# Mutating a minibinder against a Gcp-like protein

Our target is the Gcp-like domain-containing protein from the Microgenomates group.

Target sequence: MRLYIDTSDAEKVEVVLKKDSQEIDTKVAKNRYGSQVLLYLITDLLKMNTLEFRDLKEIEVNTGPGSFTGLRVGVSVANALGLALNILVNGKKQEVNLRYT

Starting minibinder: HPKKKFDADEFKKEAEEVEKKLEKTDDVKEIKKLIDDLFDKFEMTPDQKSDAIAVLEIIIEMAYLEGKLTDKVFNAASNVLNAIGNKVAQ

The two are predicted to dock like this:
Amino acid sequence: MRLYIDTSDAEKVEVVLKKDSQEIDTKVAKNRYGSQVLLYLITDLLKMNTLEFRDLKEIEVNTGPGSFTGLRVGVSVANALGLALNILVNGKKQEVNLRYT
Amino acid sequence: HPKKKFDADEFKKEAEEVEKKLEKTDDVKEIKKLIDDLFDKFEMTPDQKSDAIAVLEIIIEMAYLEGKLTDKVFNAASNVLNAIGNKVAQ
């Protein structure tokens, strides 16, 4: 399973669960600029699909352009997931950097 | 009292040690101290602090889902991390 995180929009946050290239499920919430809110959204998405964090094999994250504060939160959570689960973020083992808008 | 320069792998290691201590307490004041002391050990940019918050949040979330943390301890730890995150936004 792959998780896609998009926090580039100032008004909303989107997380997408994918299997290979197919989108399995999506959650959208208001962007509150908090890593806890994003993590709860991710946890809810996993629970709805009877999955756990360890079922994630790769993280994808939008690095921009977009809201700087929103992108920072999304990149932080993605990098933290990659580190904690020992999985790739945007196809790399190293931290993903922001692309400024 | 010199702080060490932030290192993500070092922070993860120390955050995992803090999580294990959270399994052995239900004292909200101790929970706050453990987390505050962890963050006080490192010199961090705002971006690095965001990364550190996310790392500890994931570690405690996983421990909670595995049944290692009570609701009280999980909620107290989450509240401390939320407060730390709000200071970054100011």

All structures and binding effects here were computed, and none was tested experimentally.

## Design 1

We begin with two binder mutations, A to M at position 8 and D to R at position 47. A8 had grazed target L83 and E95, while D47 formed a salt bridge with target R72.

This variant lost predicted affinity, so the starting design remained our reference, the best so far. No reliable binding arrangement emerged. Two arginines may have repelled each other, though the methionine could also have contributed.

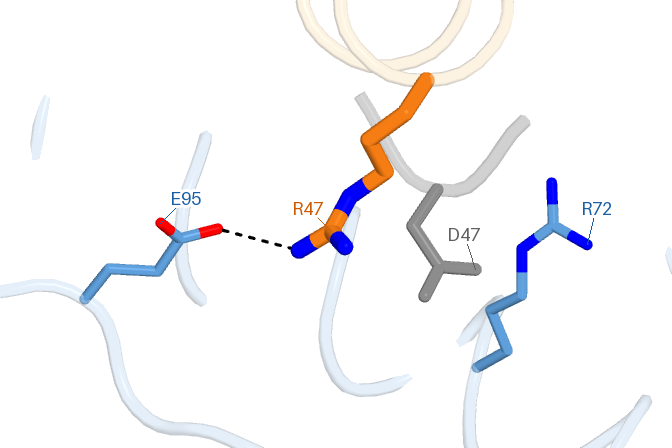
D to R at position 47 near target R72 and E95, with the old side chain gray, the new orange and target residues blue. Only one of the repeated predictions is pictured each time, with dashes for its possible hydrogen bonds; the discussion ignores those that don't recur across predictions.

## Design 2

Next came A to E at position 8 and I to T at position 58. While A8 was peripheral, I58 rested against target L39, A80 and L81.

The consequence was worse predicted binding, with no dependable placement on the target. Small, polar threonine plausibly suited that hydrophobic patch poorly, but we cannot separate the two mutations.

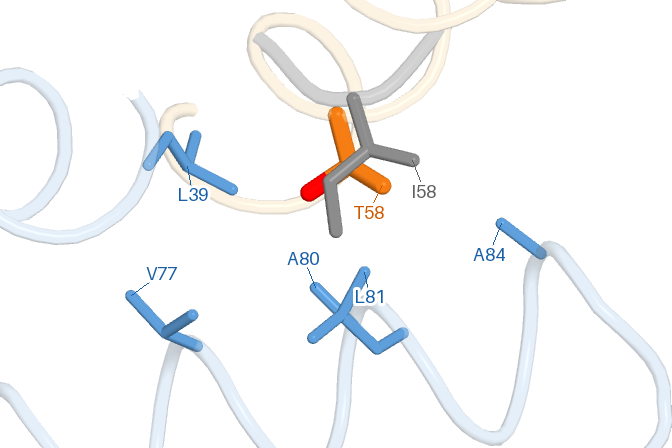
I to T at position 58, among target L39, V77, A80, L81 and A84.

## Design 3

Now take S to L at position 50 and S to M at position 78. S50 had brushed target R72 and S76, and S78 made a backbone hydrogen bond to target Q36.

Per the model, the pair probably boosted affinity greatly, and it became the reference. M78 kept the hydrogen bond and also lay against Q36, while L50 only skimmed S76. Either larger side chain may have helped by burying more surface.

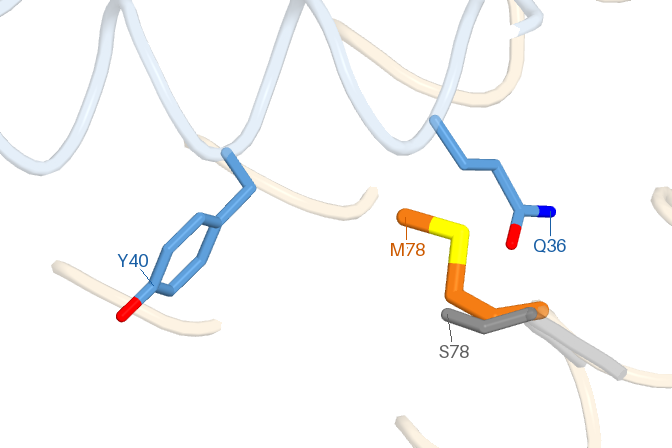
S to M at position 78, beside target Q36 and Y40.

## Design 4

What about M to Q at position 78 alone? The methionine had offered target Q36 both packing and a backbone hydrogen bond.

This mutation seemed to hurt predicted binding. Glutamine retained that bond and added another to Q36, but gave up the packing. Nonpolar contact was apparently worth more here than an extra hydrogen bond, which must compete with water.

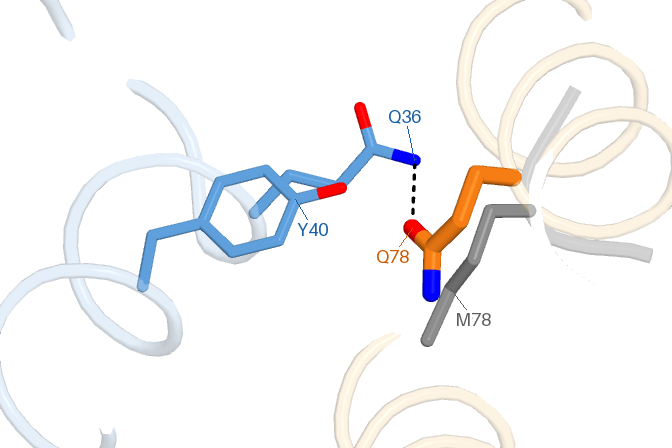
M to Q at position 78, beside target Q36 and Y40.

## Design 5

This design combined L to A at position 50 with E to N at position 57. L50 had lightly touched target S76; E57 hydrogen-bonded to target S35 and Q36 and leaned on Q36 and L39.

Binding was expected to fall far below the reference. A50 had no lasting contact, N57 kept only L39, and contacts shifted elsewhere. The shorter asparagine probably could not reach the hydrogen-bond partners, although losing leucine may also have mattered.

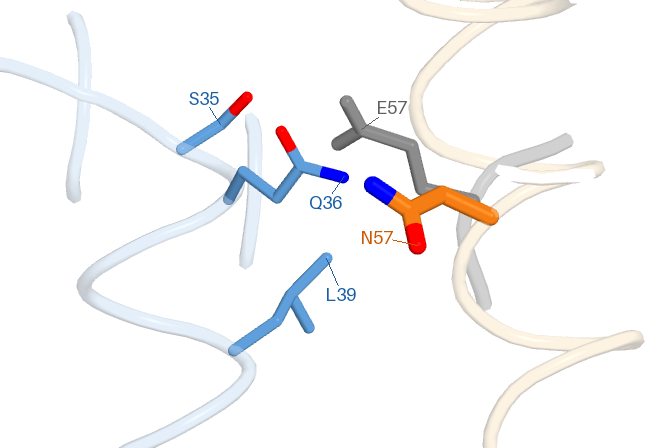
E to N at position 57, with target S35, Q36 and L39.

## Design 6

Here the mutations were E to A at position 66 and L to Q at position 81. The old residues had just reached target R54 and Q36, respectively.

The variant lost affinity in the prediction. A66 had no steady partner, Q81 remained marginal, and binder E61 picked up target Y40. These small contact changes did not explain the result.

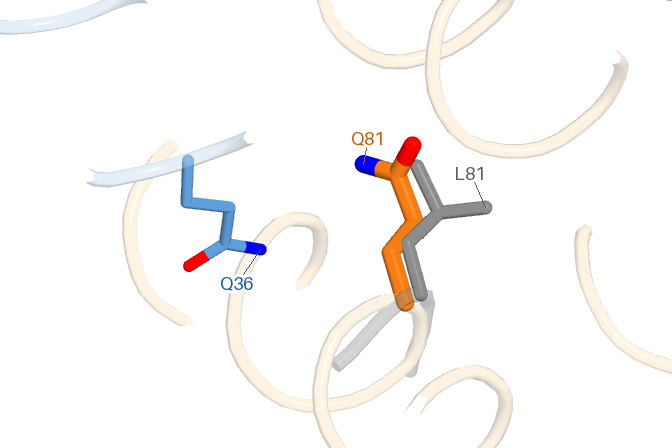
L to Q at position 81, near target Q36.

## Design 7

Consider K to N at position 12 with D to Y at position 51. K12 had lain against target L83 and A84, hydrogen-bonding to the L83 backbone. D51 made a salt bridge with target R72 and a hydrogen bond to S76.

Together they left predicted binding much worse, with no trustworthy complex. Asparagine may have lacked lysine's reach, or tyrosine's ring may have been too bulky.

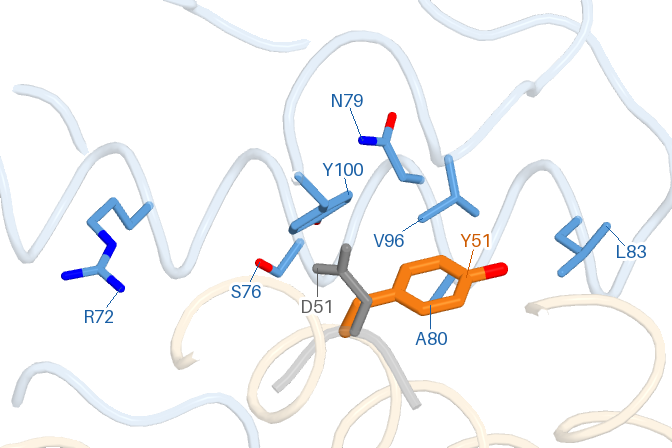
D to Y at position 51, with target residues including R72, S76, N79 and A80.

## Design 8

We return to the binder's third helix for L to K at position 50. The leucine had made only glancing contact with target S76.

According to the model, this probably lowered affinity sharply. Lysine still grazed S76, while binder V55 lost its contact with target L83. That hardly explained so large a drop; perhaps a positive charge was unwelcome near target R72.

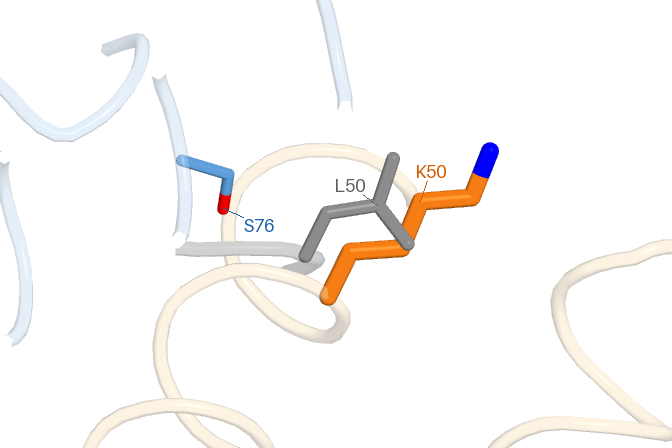
L to K at position 50, near target S76.

## Design 9

Another single mutation followed, E to A at position 57. The glutamate had hydrogen-bonded to target S35 and Q36 while resting on Q36 and L39.

The change seemed to hurt modeled binding badly, and the binder could not be placed with confidence. Alanine's methyl group cannot form those bonds, which suggested that E57 anchored the interface.

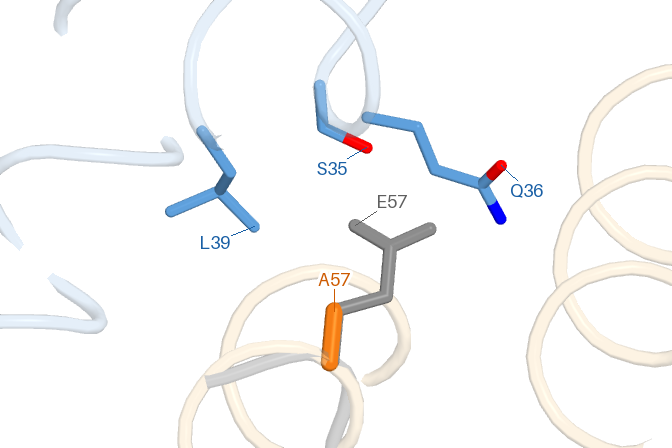
E to A at position 57, overlaid on the reference pose with target S35, Q36 and L39.

## Design 10

Then came F to H at position 6 and L to F at position 81. F6, in a binder loop, had no consistent target contact, and L81 brushed target Q36.

With both in place, binding was expected to decrease relative to the reference. H6 still had no partner and F81 still only brushed Q36, so the contacts offered no explanation.

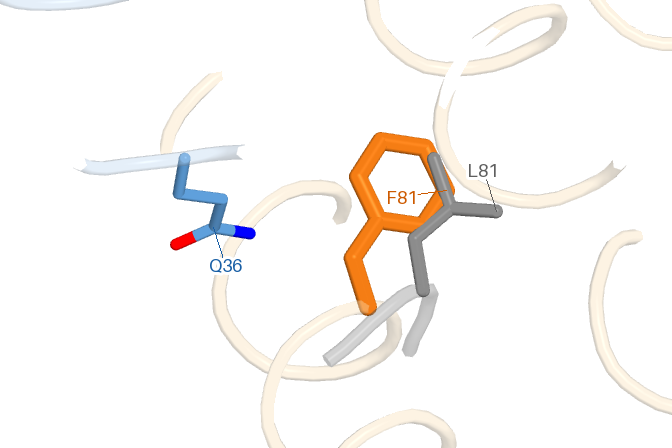
L to F at position 81, near target Q36.

## Design 11

Let us look at E to I at position 61. The glutamate had hydrogen-bonded to target T43 and sat against F53.

This variant gained predicted affinity and became the reference. Isoleucine gave up the hydrogen bond but nestled among target L39, Y40 and F53, and binder M78 now reached Y40 too. These largely nonpolar neighbors probably preferred a branched hydrocarbon to a partly buried charge.

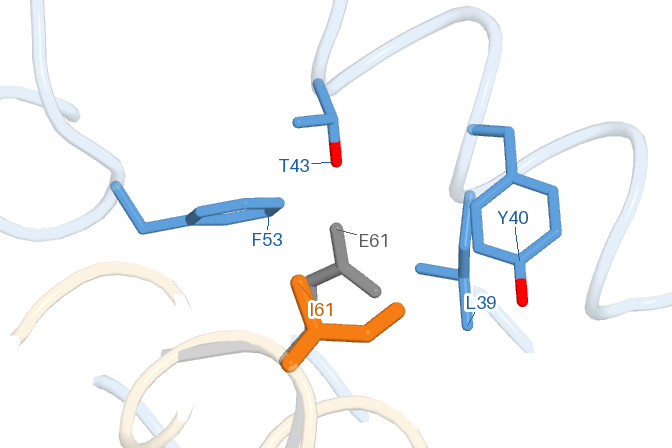
E to I at position 61, among target L39, Y40, T43 and F53.

## Design 12

Two lysines entered together: E to K at position 66 and N to K at position 82. In the current reference, E66 formed a salt bridge with target R54, and N82 skimmed target Q36.

The result was improved predicted binding, and both were carried forward. Yet K66 had no stable contact, and K82 still only skimmed Q36. The contacts left the gain unexplained, though the salt bridge was apparently dispensable.

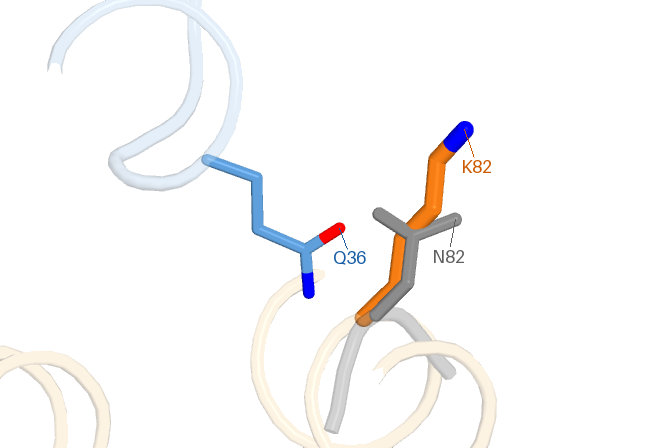
N to K at position 82, near target Q36.

## Design 13

Next were E to K at position 57 and M to R at position 62. E57 had held its hydrogen bonds to target S35 and Q36, while M62 lay against target F53, R54 and L85.

Per the model, affinity probably dropped steeply, and no convincing complex emerged. Lysine cannot accept hydrogen bonds as glutamate does, and arginine would bring charge to a largely hydrophobic patch beside positive R54. Either might have sufficed.

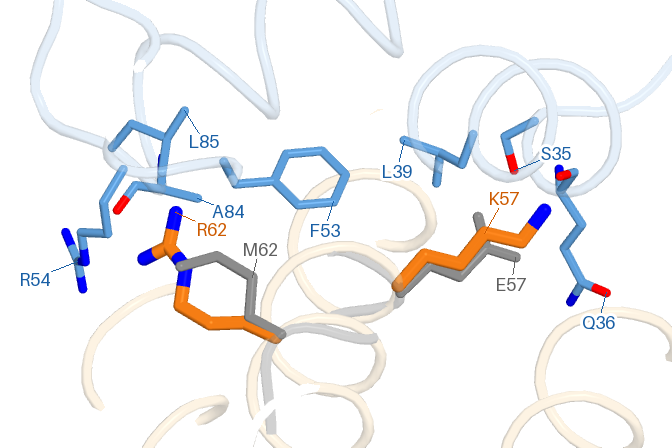
E to K at position 57 and M to R at position 62, overlaid on the reference pose with target residues including S35, Q36, F53 and R54.

## Design 14

This design paired E to F at position 57 with L to I at position 65. E57 had engaged target S35, Q36 and L39; L65 rested on target T43 and F53.

The pair seemed to damage predicted binding severely, leaving the binder's placement uncertain. Phenylalanine could not supply glutamate's hydrogen bonds, a likely cause, although isoleucine's different branching may also have interfered.

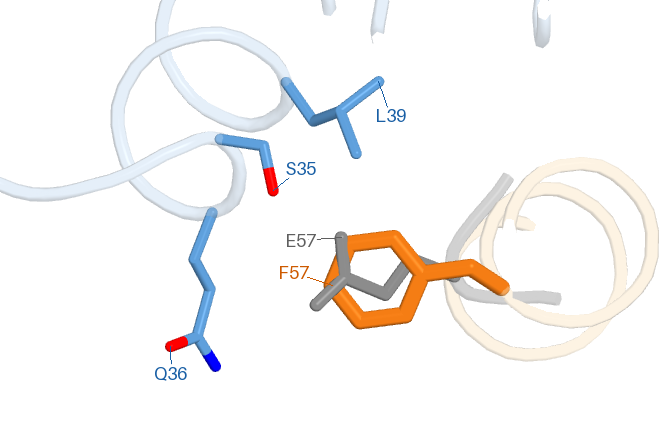
E to F at position 57, with target S35, Q36 and L39.

## Design 15

Now consider L to F at position 65 with F to A at position 74. L65 had contacted target T43 and F53, and F74 leaned against target Y40.

Binding was expected to decrease greatly relative to the reference, and there was no reliable complex to inspect. The added ring may have crowded its site, while the deleted ring may have left Y40 uncovered.

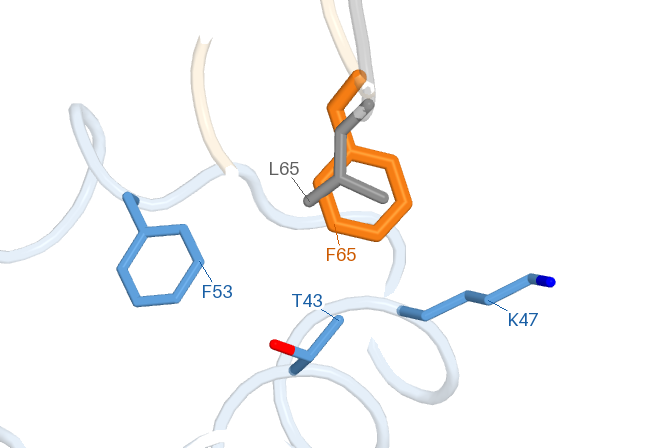
L to F at position 65, with target T43, K47 and F53.

## Design 16

Here we had D to L at position 51 and G to E at position 85. D51 had formed a salt bridge with target R72 and a hydrogen bond to S76; G85 had no steady partner.

The variant gained computed affinity and became the reference. L51 settled against target N79 and A80. E85 met target G34 and S35, hydrogen-bonding to both the backbone and side chain of S35. The new packing, the new bonds or both presumably outweighed the lost interactions.

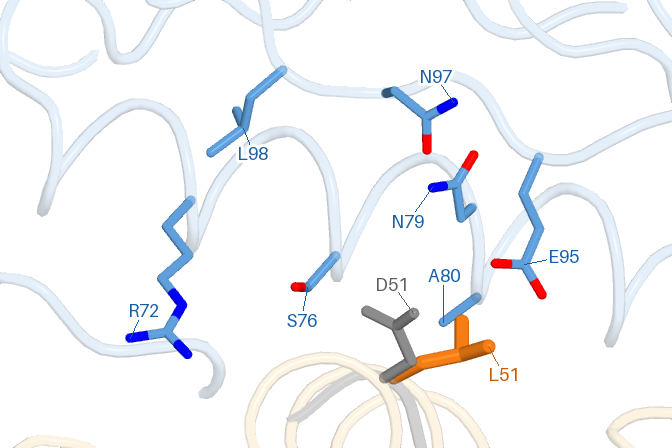
D to L at position 51, with target residues including R72, S76, N79 and A80.

## Design 17

Take I to A at position 61 with F to L at position 74. I61 had pressed against target L39 and Y40, and F74 also met Y40.

The consequence was far worse predicted binding. A61 only grazed target L39 and F53, L74 had no lasting contact, and binder M78 lost Y40, although binder L65 gained target K47. The smaller side chains probably dismantled the packing around Y40.

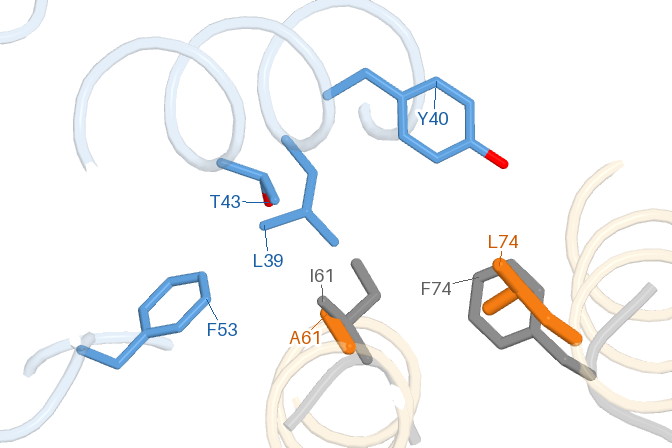
I to A at position 61 and F to L at position 74, with target L39, Y40, T43 and F53.

## What this target wants from a binder

Design 16 ranked best overall, with a confidently modeled interface and far better predicted binding than the start. It carried the new residues L50, L51, I61, K66, M78, K82 and E85.

Final sequence: HPKKKFDADEFKKEAEEVEKKLEKTDDVKEIKKLIDDLFDKFEMTPDQKLLAIAVLEIIIIMAYLKGKLTDKVFNAAMNVLKAIENKVAQ

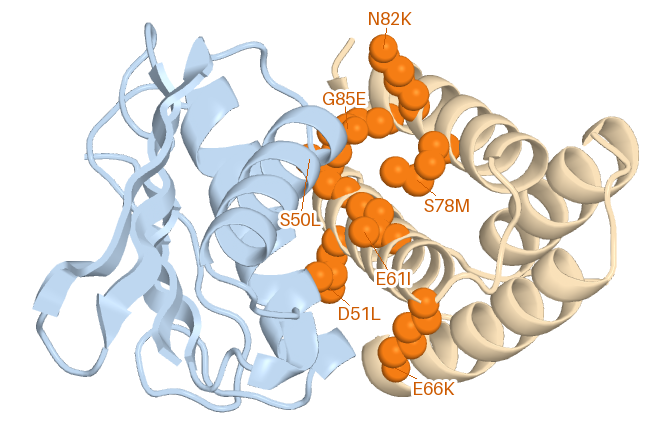
The whole final complex, with the target pale blue, the binder pale orange and side chains differing from the start as orange spheres.

So what should we take away? The predictions favored a largely hydrophobic face on the binder's third helix. Small A54 and V55 met target V77 and A80, while larger L51, I58, I61, M62 and L65 covered a surface including target L39, Y40, F53, A80 and L85. From the fourth helix, aromatic F74 and flexible M78 joined I61 around target Y40.

They also favored polar anchors around that face, above all glutamate at binder position 57, bonded to target S35 and Q36. Every design replacing it fared far worse. In the final model, binder E85 also held S35, binder K12 reached the backbone of target L83 and A84, and binder D47 paired with target R72.

Single mutations argued against lysine at binder position 50, alanine at 57 and glutamine at 78. Paired mutations warned, less specifically, against arginine at 47 or 62, a polar residue at 58, bulky rings at 51 or 65, and smaller side chains at 61 and 74. Finally, the predictions did not reward every polar bond: at positions 61 and 78, they preferred nonpolar packing.